The binder covers a mostly helical surface near the C-terminus of RuvA, a subunit of the Holliday junction branch migration complex from Herpetosiphon aurantiacus. Leucine and isoleucine side chains lie there among acidic residues and an arginine.

Target: MIASVRGVVQLIGQDQVVIDVHGVGLAIAVPRTVLATIGAIGDTAQLYTHLHVREDMLALFGFSSPAQRALFELLLGVSGIGPKVALALLSAATPEELQHAIAREDITMLSKVPGIGKKTAARLVLELKGKFGVATISPQLSTNPGLLALNTELIDILTSLGYSTTEAQAALNALPADAPADTEERLRLALQYFGGV

Starting minibinder, 78 residues: GRVERARAAYYRALRYALRSRRRFRRFRRRFYAAGGLDPAQQEEFRAYQRKGRRIRRRLMRLMREWHEAQQAEAAANQ

Predicted starting complex, target first:
């Protein structure tokens, strides 16, 4: 819906910024890492955004890169992780650091984030490690690409079918940890997620 | 039987979707990365989007038909 916002920084809060876009002040919730790099009031800034729509919440979340936004959307797919906790994770670590901690099953590091205890950290590792597919794919011992290449291919296919990047990522996050390293079967499982059967 | 035919129809459509993605991927990269497309290319991109939505609807229908065939066979085997 709203993929990015470019405008003049009007206000810098504790956990949000207001970007003035030609007279419209958009309040955008951001991780602390974004606050550190947004600049000063009056500067022009661009944020990559996620519009979050629920019956009890309408909020715009902003990120310094498409990768940071993509990881936020992945985190929202984890049971028990809402936008506040997902922002806390992205405030504590870069996307690369967080992904590395998940791959190494670093429960201790993850549980230090406000709002995440050891049980939630374990769930995050379990759900994202399997949902990523990268850590569950066999070591790359042949000329064929690993699961990272497979997930990239699946995002391309799902977007070609008219799903958004957000929707495609959610379907990939929902794949079972033991899903085969096969494009055809992983696509079937992703479509099953959308179709509800 | 019905289950086998429904499964075969679903996988044929799935393989068609896999084959058609390369053209859309090429245009998607140009659309998002390279500074846009001229009006004729924009219309071709929209045509690919419409084709993708048609393929999507077909896959969803075939998946439901396969599921329904499986349910009917399970019921008949009781």
């Amino acid at each position: 819906m709203i993929a990015s916002v470019r405008g003049v920084v009007q206000l810098i809060g504790q956990d949000q910024v207001v970007i003035d876009v030609h007279g419209v002040g958009l309040a955008i919730a951001v991780p602390r890492t974004v606050l550190a790099t947004i600049g000063a009031i009056g500067d022009t800034a661009q944020l990559y955004t996620h519009l979050h729509v629920r019956e009890d919440m309408l909020a715009l979340f902003g990120f310094s890169s498409p990768a940071q936004r993509a990881l936020f959307e992945l985190l929202l797919g984890v049971s028990g992780i809402g936008p506040k906790v997902a922002l806390a994770l992205l405030s504590a670590a870069t996307p690369e650091e967080l992904q590395h901690a998940i791959a190494r099953e670093d429960i201790t590091m993850l549980s230090k984030v406000p709002g995440i205890g050891k049980k939630t950290a374990a769930r995050l590792v379990l759900e994202l490690k399997g949902k990523f597919g990268v850590a569950t794919i066999s070591p790359q011992l042949s000329t064929n690409p690993g699961l990272l290449a497979l997930n990239t291919e699946l995002i391309d296919i799902l977007t070609s079918l008219g799903y958004s990047t957000t929707e495609a990522q959610a379907a990939l996050n929902a794949l079972p940890a033991d899903a085969p390293a096969d494009t055809e079967e992983r696509l079937r499982l992703a479509l099953q997620y959308f179709g509800g059967v | 039987g019905r289950v086998e035919r429904a499964r075969a129809a679903y996988y044929r459509a799935l393989r068609y979707a896999l084959r058609s993605r390369r053209r859309f991927r090429r245009f998607r990269r140009r659309f998002y990365a390279a500074g846009g497309l001229d009006p004729a290319q924009q219309e071709e991109f929209r045509a690919y989007q419409r084709k993708g939505r048609r393929i999507r609807r077909r896959l969803m229908r075939l998946m439901r038909e396969w599921h329904e065939a499986q349910q009917a066979e399970a019921a008949a085997n009781q």

However plausible, all structures and binding outcomes here are computed, not measured.

At the start, binder helix 1 meets target E153, D156, I157 and S160, along with E184, E185, L187 and R188. Helix 2 reaches target L161, Y163 and the stretch from R188 to V197. Mutations are always in the binder. Each variant is built on and compared with the reference, the best design so far.

The R15K variant, modelled with the target, seems no different as a binder. In helix 1, R15 forms a salt bridge with target E184, whereas lysine only grazes it, so the bridge may be dispensable. The starting design remains the reference.

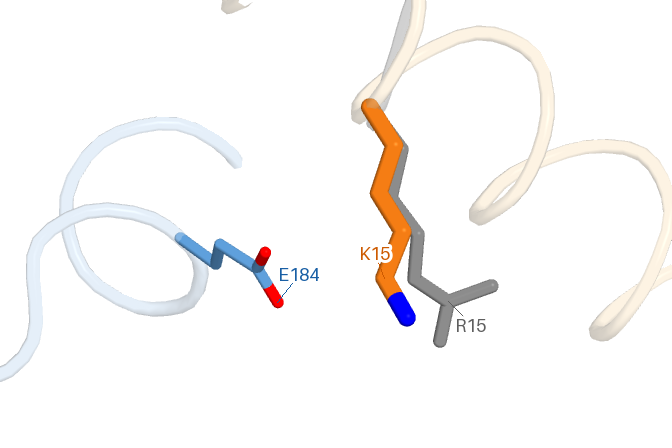
R15K beside target E184, with the old side chain gray, the new one orange and target residues blue. Dashes in these pictures mark polar contacts in a single prediction; only those that persist from model to model count as bonds in the text.

For G52F with R56W, predicted affinity is far lower than the reference's. In helix 2, G52 skims target S160 and L161, and R56 rests on target Y163. The variant has no reliable pose. The aromatic rings may crowd the interface, but neither can be blamed alone.

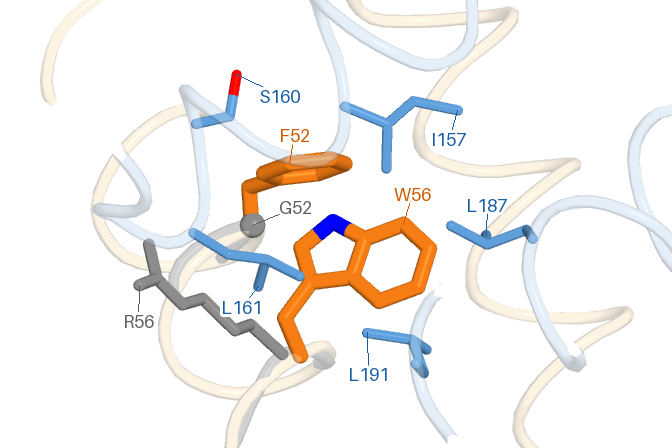
G52F and R56W with target I157, S160, L161, L187 and L191.

G52A with H67M is a probable impairment in the model. A52 gains contact with target L161, and M67, late in helix 2, meets target V197 as histidine does. Helix 1, however, loses the R15 bridge to target E184 and the L18 contact with target L187, perhaps because the binder sits differently.

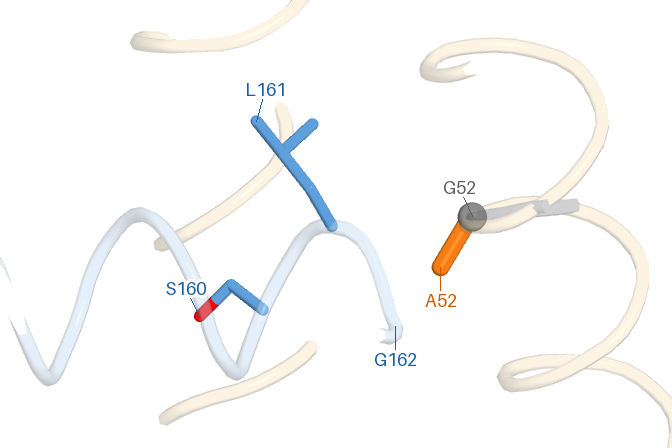
G52A with target S160, L161 and G162.

If the binder takes R56T and H67N, its complex is expected to form less readily. The original residues lie against target Y163 and V197, respectively. Shorter polar replacements may fail to reach them, though the pose is too uncertain to tell.

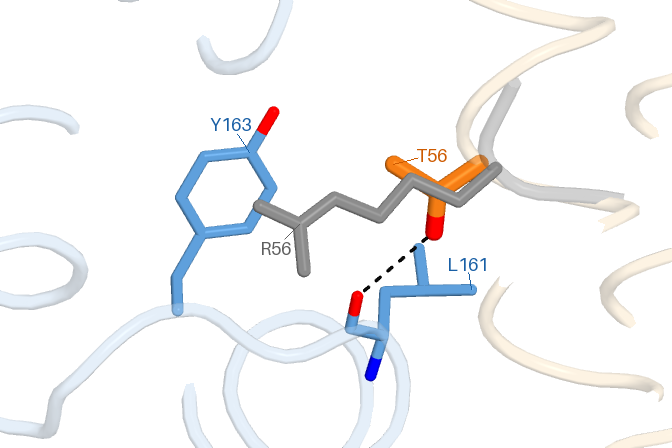
R56T with target L161 and Y163.

Modelled with the target, the L59K and M60W variant seems a much weaker binder. In helix 2, L59 brushes target L161 and L191, while M60 leans on L191. Placing a charge and a bulky ring by these leucines could be costly, but no dependable pose emerges to confirm it.

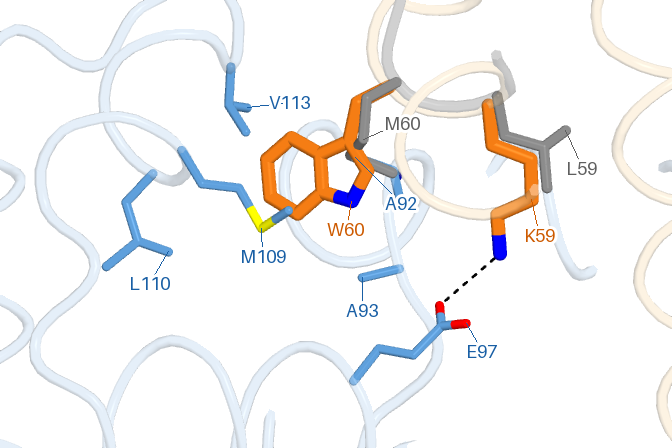
L59K and M60W with target A92, A93, E97, M109, L110 and V113.

For M60W alone, computed affinity is lower. Tryptophan keeps methionine's contact with target L191, adds target F194 and hydrogen-bonds to target Y163. Meanwhile, helix 1 loses packing against target E153, E184 and L187, suggesting that the ring fits at that helix's expense.

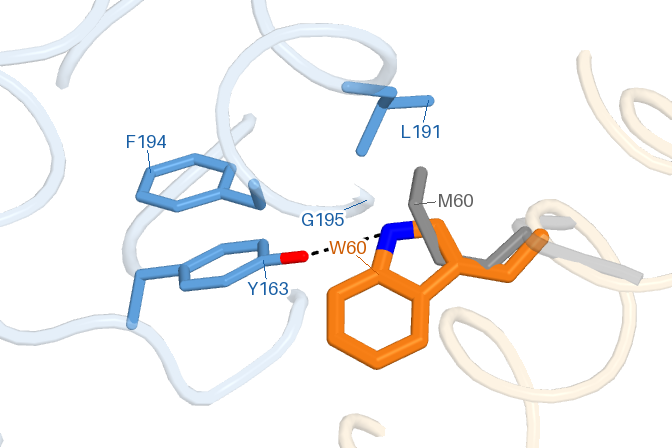
M60W with target Y163, L191, F194 and G195.

G52V is a probable impairment to predicted binding. Glycine sits lightly by target S160 and L161, and with valine the binder cannot be placed reliably. A branched, wholly nonpolar side chain may suit this spot poorly. The reference is still the starting design.

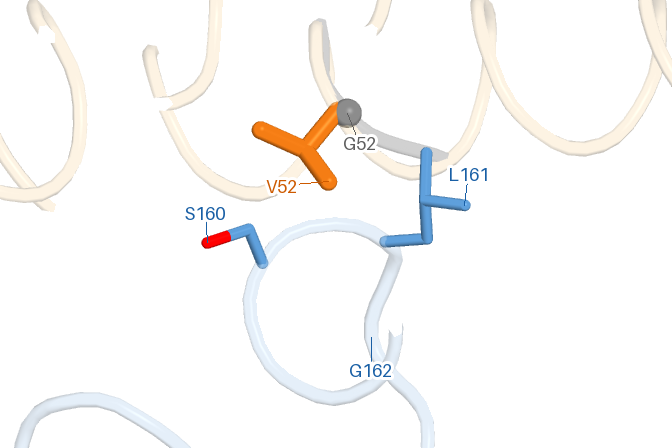
G52V with target S160, L161 and G162.

With L18I and M63Q, the complex is predicted to form far more readily. In helix 1, I18 keeps leucine's contacts with target I157, E184 and L187 and adds T183, while binder L14 gains target R188. In helix 2, M63 lies across target L191, Q192, G195 and V197; Q63 retains V197 and hydrogen-bonds to the L191 backbone. An amide may anchor this end of the target helix more precisely than methionine, though neither mutation is isolated. Both enter the reference.

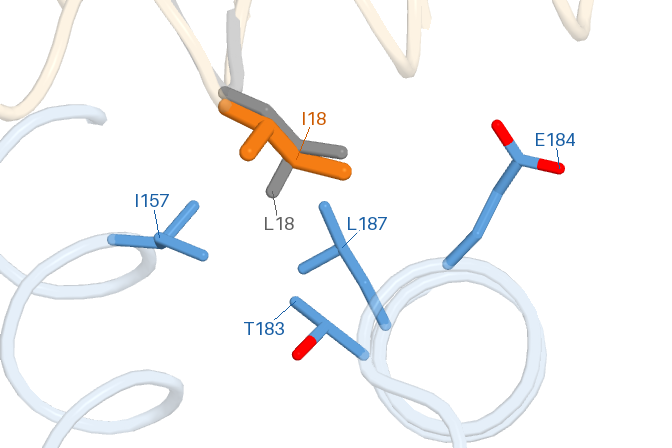
L18I with target I157, T183, E184 and L187.

The R21M and Y32Q variant seems, as modelled, to bind about as well as the reference. In helix 1, M21 gives up arginine's salt bridge to target E153, keeps I157 and adds S160. Away from the main patch, Y32 touches target R32 and T33, whereas Q32 hydrogen-bonds with target R32 and S91. A new bridge from binder R22 to target E153 may offset the lost one. Neither mutation is kept.

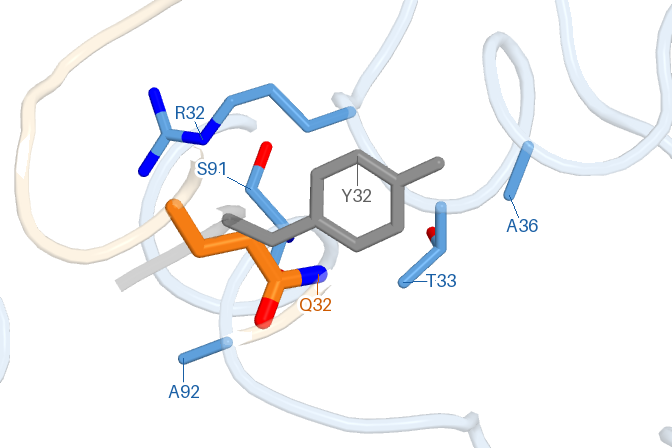
Y32Q with target R32, T33, A36, S91 and A92.

For I18L with R29K, predicted affinity is similar, and the reference stands. Leucine retains target E184 and L187 but loses I157 and T183. Position 29, also in helix 1, has no lasting target contact either way. This tolerated reversal hints that M63Q supplies much of the earlier gain.

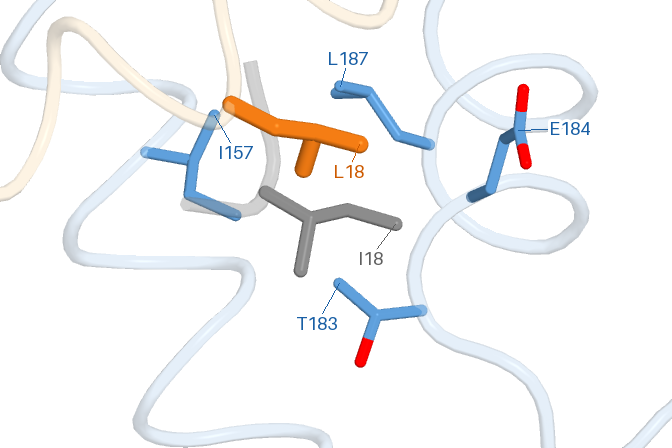
I18L with target I157, T183, E184 and L187.

L14H with G52S is computed to be a severe impairment. L14, in helix 1, nestles among target E184, L187 and R188, and G52 borders target S160 and L161. The variant finds no trustworthy pose. Polar histidine may spoil the leucine's hydrophobic seat, but serine could also contribute.

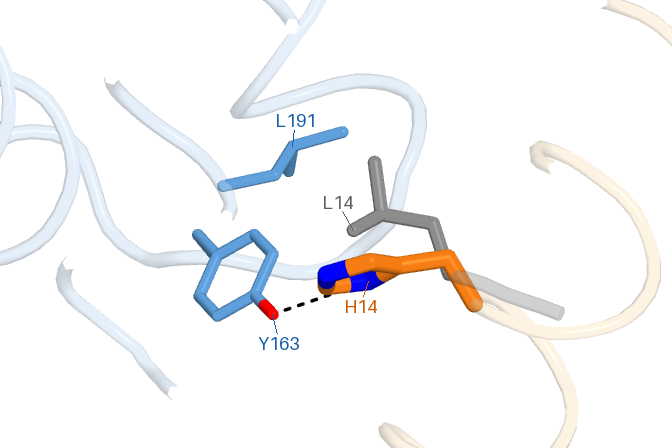
L14H with target Y163 and L191.

If the binder takes F45Y, its complex is expected to form slightly more readily. F45, in helix 2, touches target A36, while tyrosine holds no steady contact, so the contacts do not explain the gain. F45Y joins the reference.

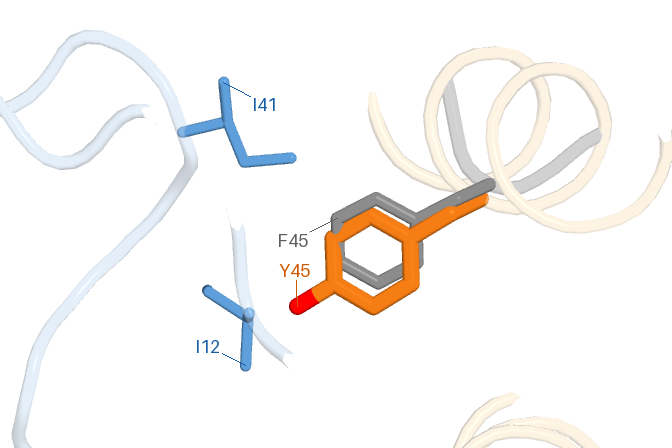
F45Y with target I12 and I41.

The modelled Y11D, Y45W and G52I variant appears a far weaker binder. Y11, in helix 1, lies against target E184, E185 and R188 and hydrogen-bonds to E185 and R188. Aspartate scarcely reaches this patch and may be repelled by its glutamates. W45 picks up target A36, G39 and A40, and I52 presses on target S160 and L161, but binder F24 and I55 lose their hold on S160 and L161. The individual costs cannot be separated.

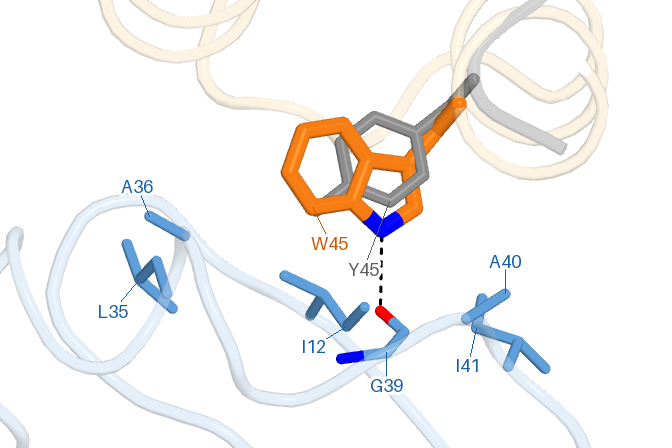
Y45W with target I12, L35, A36, G39, A40 and I41.

For Q49E, G52A and H67F, all in helix 2, computed affinity is far lower. Locally little changes: position 49 stays free, 52 still skims target S160 and L161, and 67 still meets target V197. The pose shifts, however, separating binder Y10 from target R188 and binder F24 from target S160. The local contacts do not reveal why.

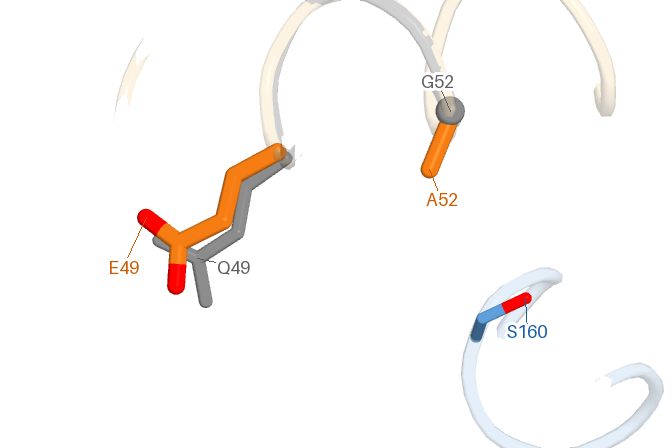
G52A and Q49E with target S160.

R15K, R21Y and G52T together are a probable wash in the model. K15 touches target E184 without arginine's salt bridge. R21, which bridges to target D156 in this reference, becomes a tyrosine that hydrogen-bonds to D156, keeps I157 and adds E153. T52 sits more snugly than glycine against target S160 and L161 and bonds to the S160 backbone, which valine's side chain cannot do. These gains may balance the loss of the binder's R25 and R28 bridges to target D156. The reference is unchanged.

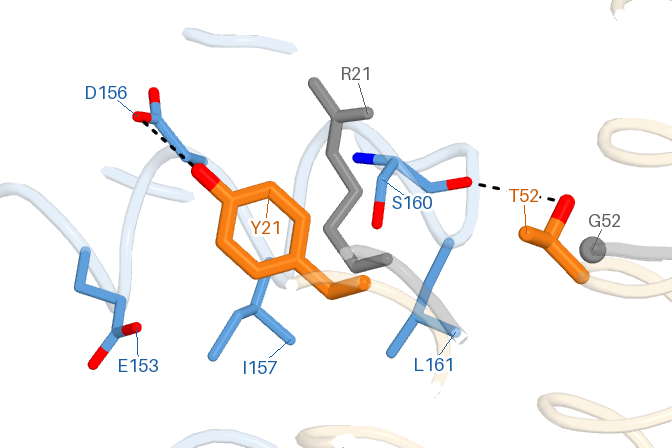
R21Y and G52T with target E153, D156, I157, S160 and L161.

With R21Y, R25K and L37N, the complex is predicted to form more readily. Y21 replaces the salt bridge to target D156 with a hydrogen bond and lies against both D156 and I157. K25, a turn along helix 1, loses arginine's bridge to target D156, and loop position 37 has no stable contact before or after. Tyrosine may suit this partly acidic, partly hydrophobic spot, but the pose shifts and no single mutation can take the credit. All three are kept.

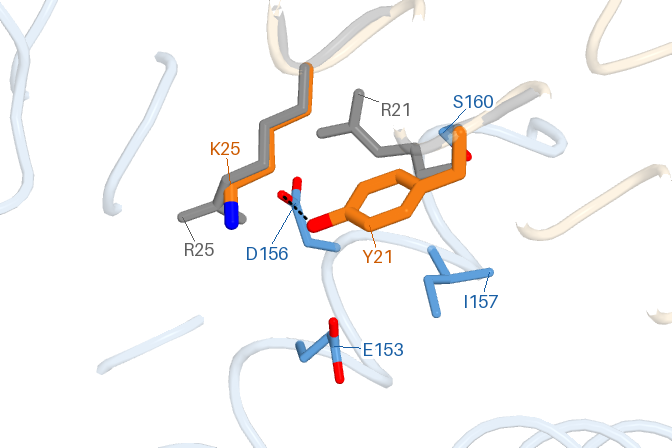
R21Y and R25K with target E153, D156, I157 and S160.

The best design overall carries L18I, R21Y, R25K, L37N, F45Y and M63Q, and is predicted to bind far better than the start, with a confidently modelled interface.

Final design: GRVERARAAYYRALRYAIRSYRRFKRFRRRFYAAGGNDPAQQEEYRAYQRKGRRIRRRLMRLQREWHEAQQAEAAANQ

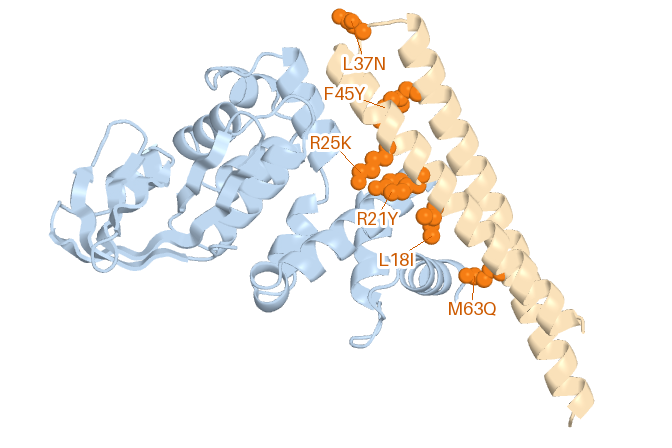
The final complex, with the target pale blue, the binder pale orange and side chains that differ from the start as orange spheres.

On binder helix 1, the predictions favor hydrophobic side chains bordered by hydrogen-bonding ones. L14 and either isoleucine or leucine at 18 cover target E184 and L187, Y10 rests on target R188, and Y11 bonds to target E185 and R188. Y21 and R28 engage target D156, with F24 against target S160. On helix 2, they favor nonpolar I55, L59 and M60 over target L161 and L191, R56 against target Y163, H67 by target V197, and an amide at 63 that reaches the target's L191 backbone.

The predictions disfavor tryptophan at 60 and, on the evidence of combined mutations only, aspartate at 11, histidine at 14, lysine at 59 and the replacements tried at 56 and 67. Glycine is the safest choice at 52, where only a threonine-bearing variant holds level. Extra local contacts appear to be a poor trade when they loosen the packing of helix 1.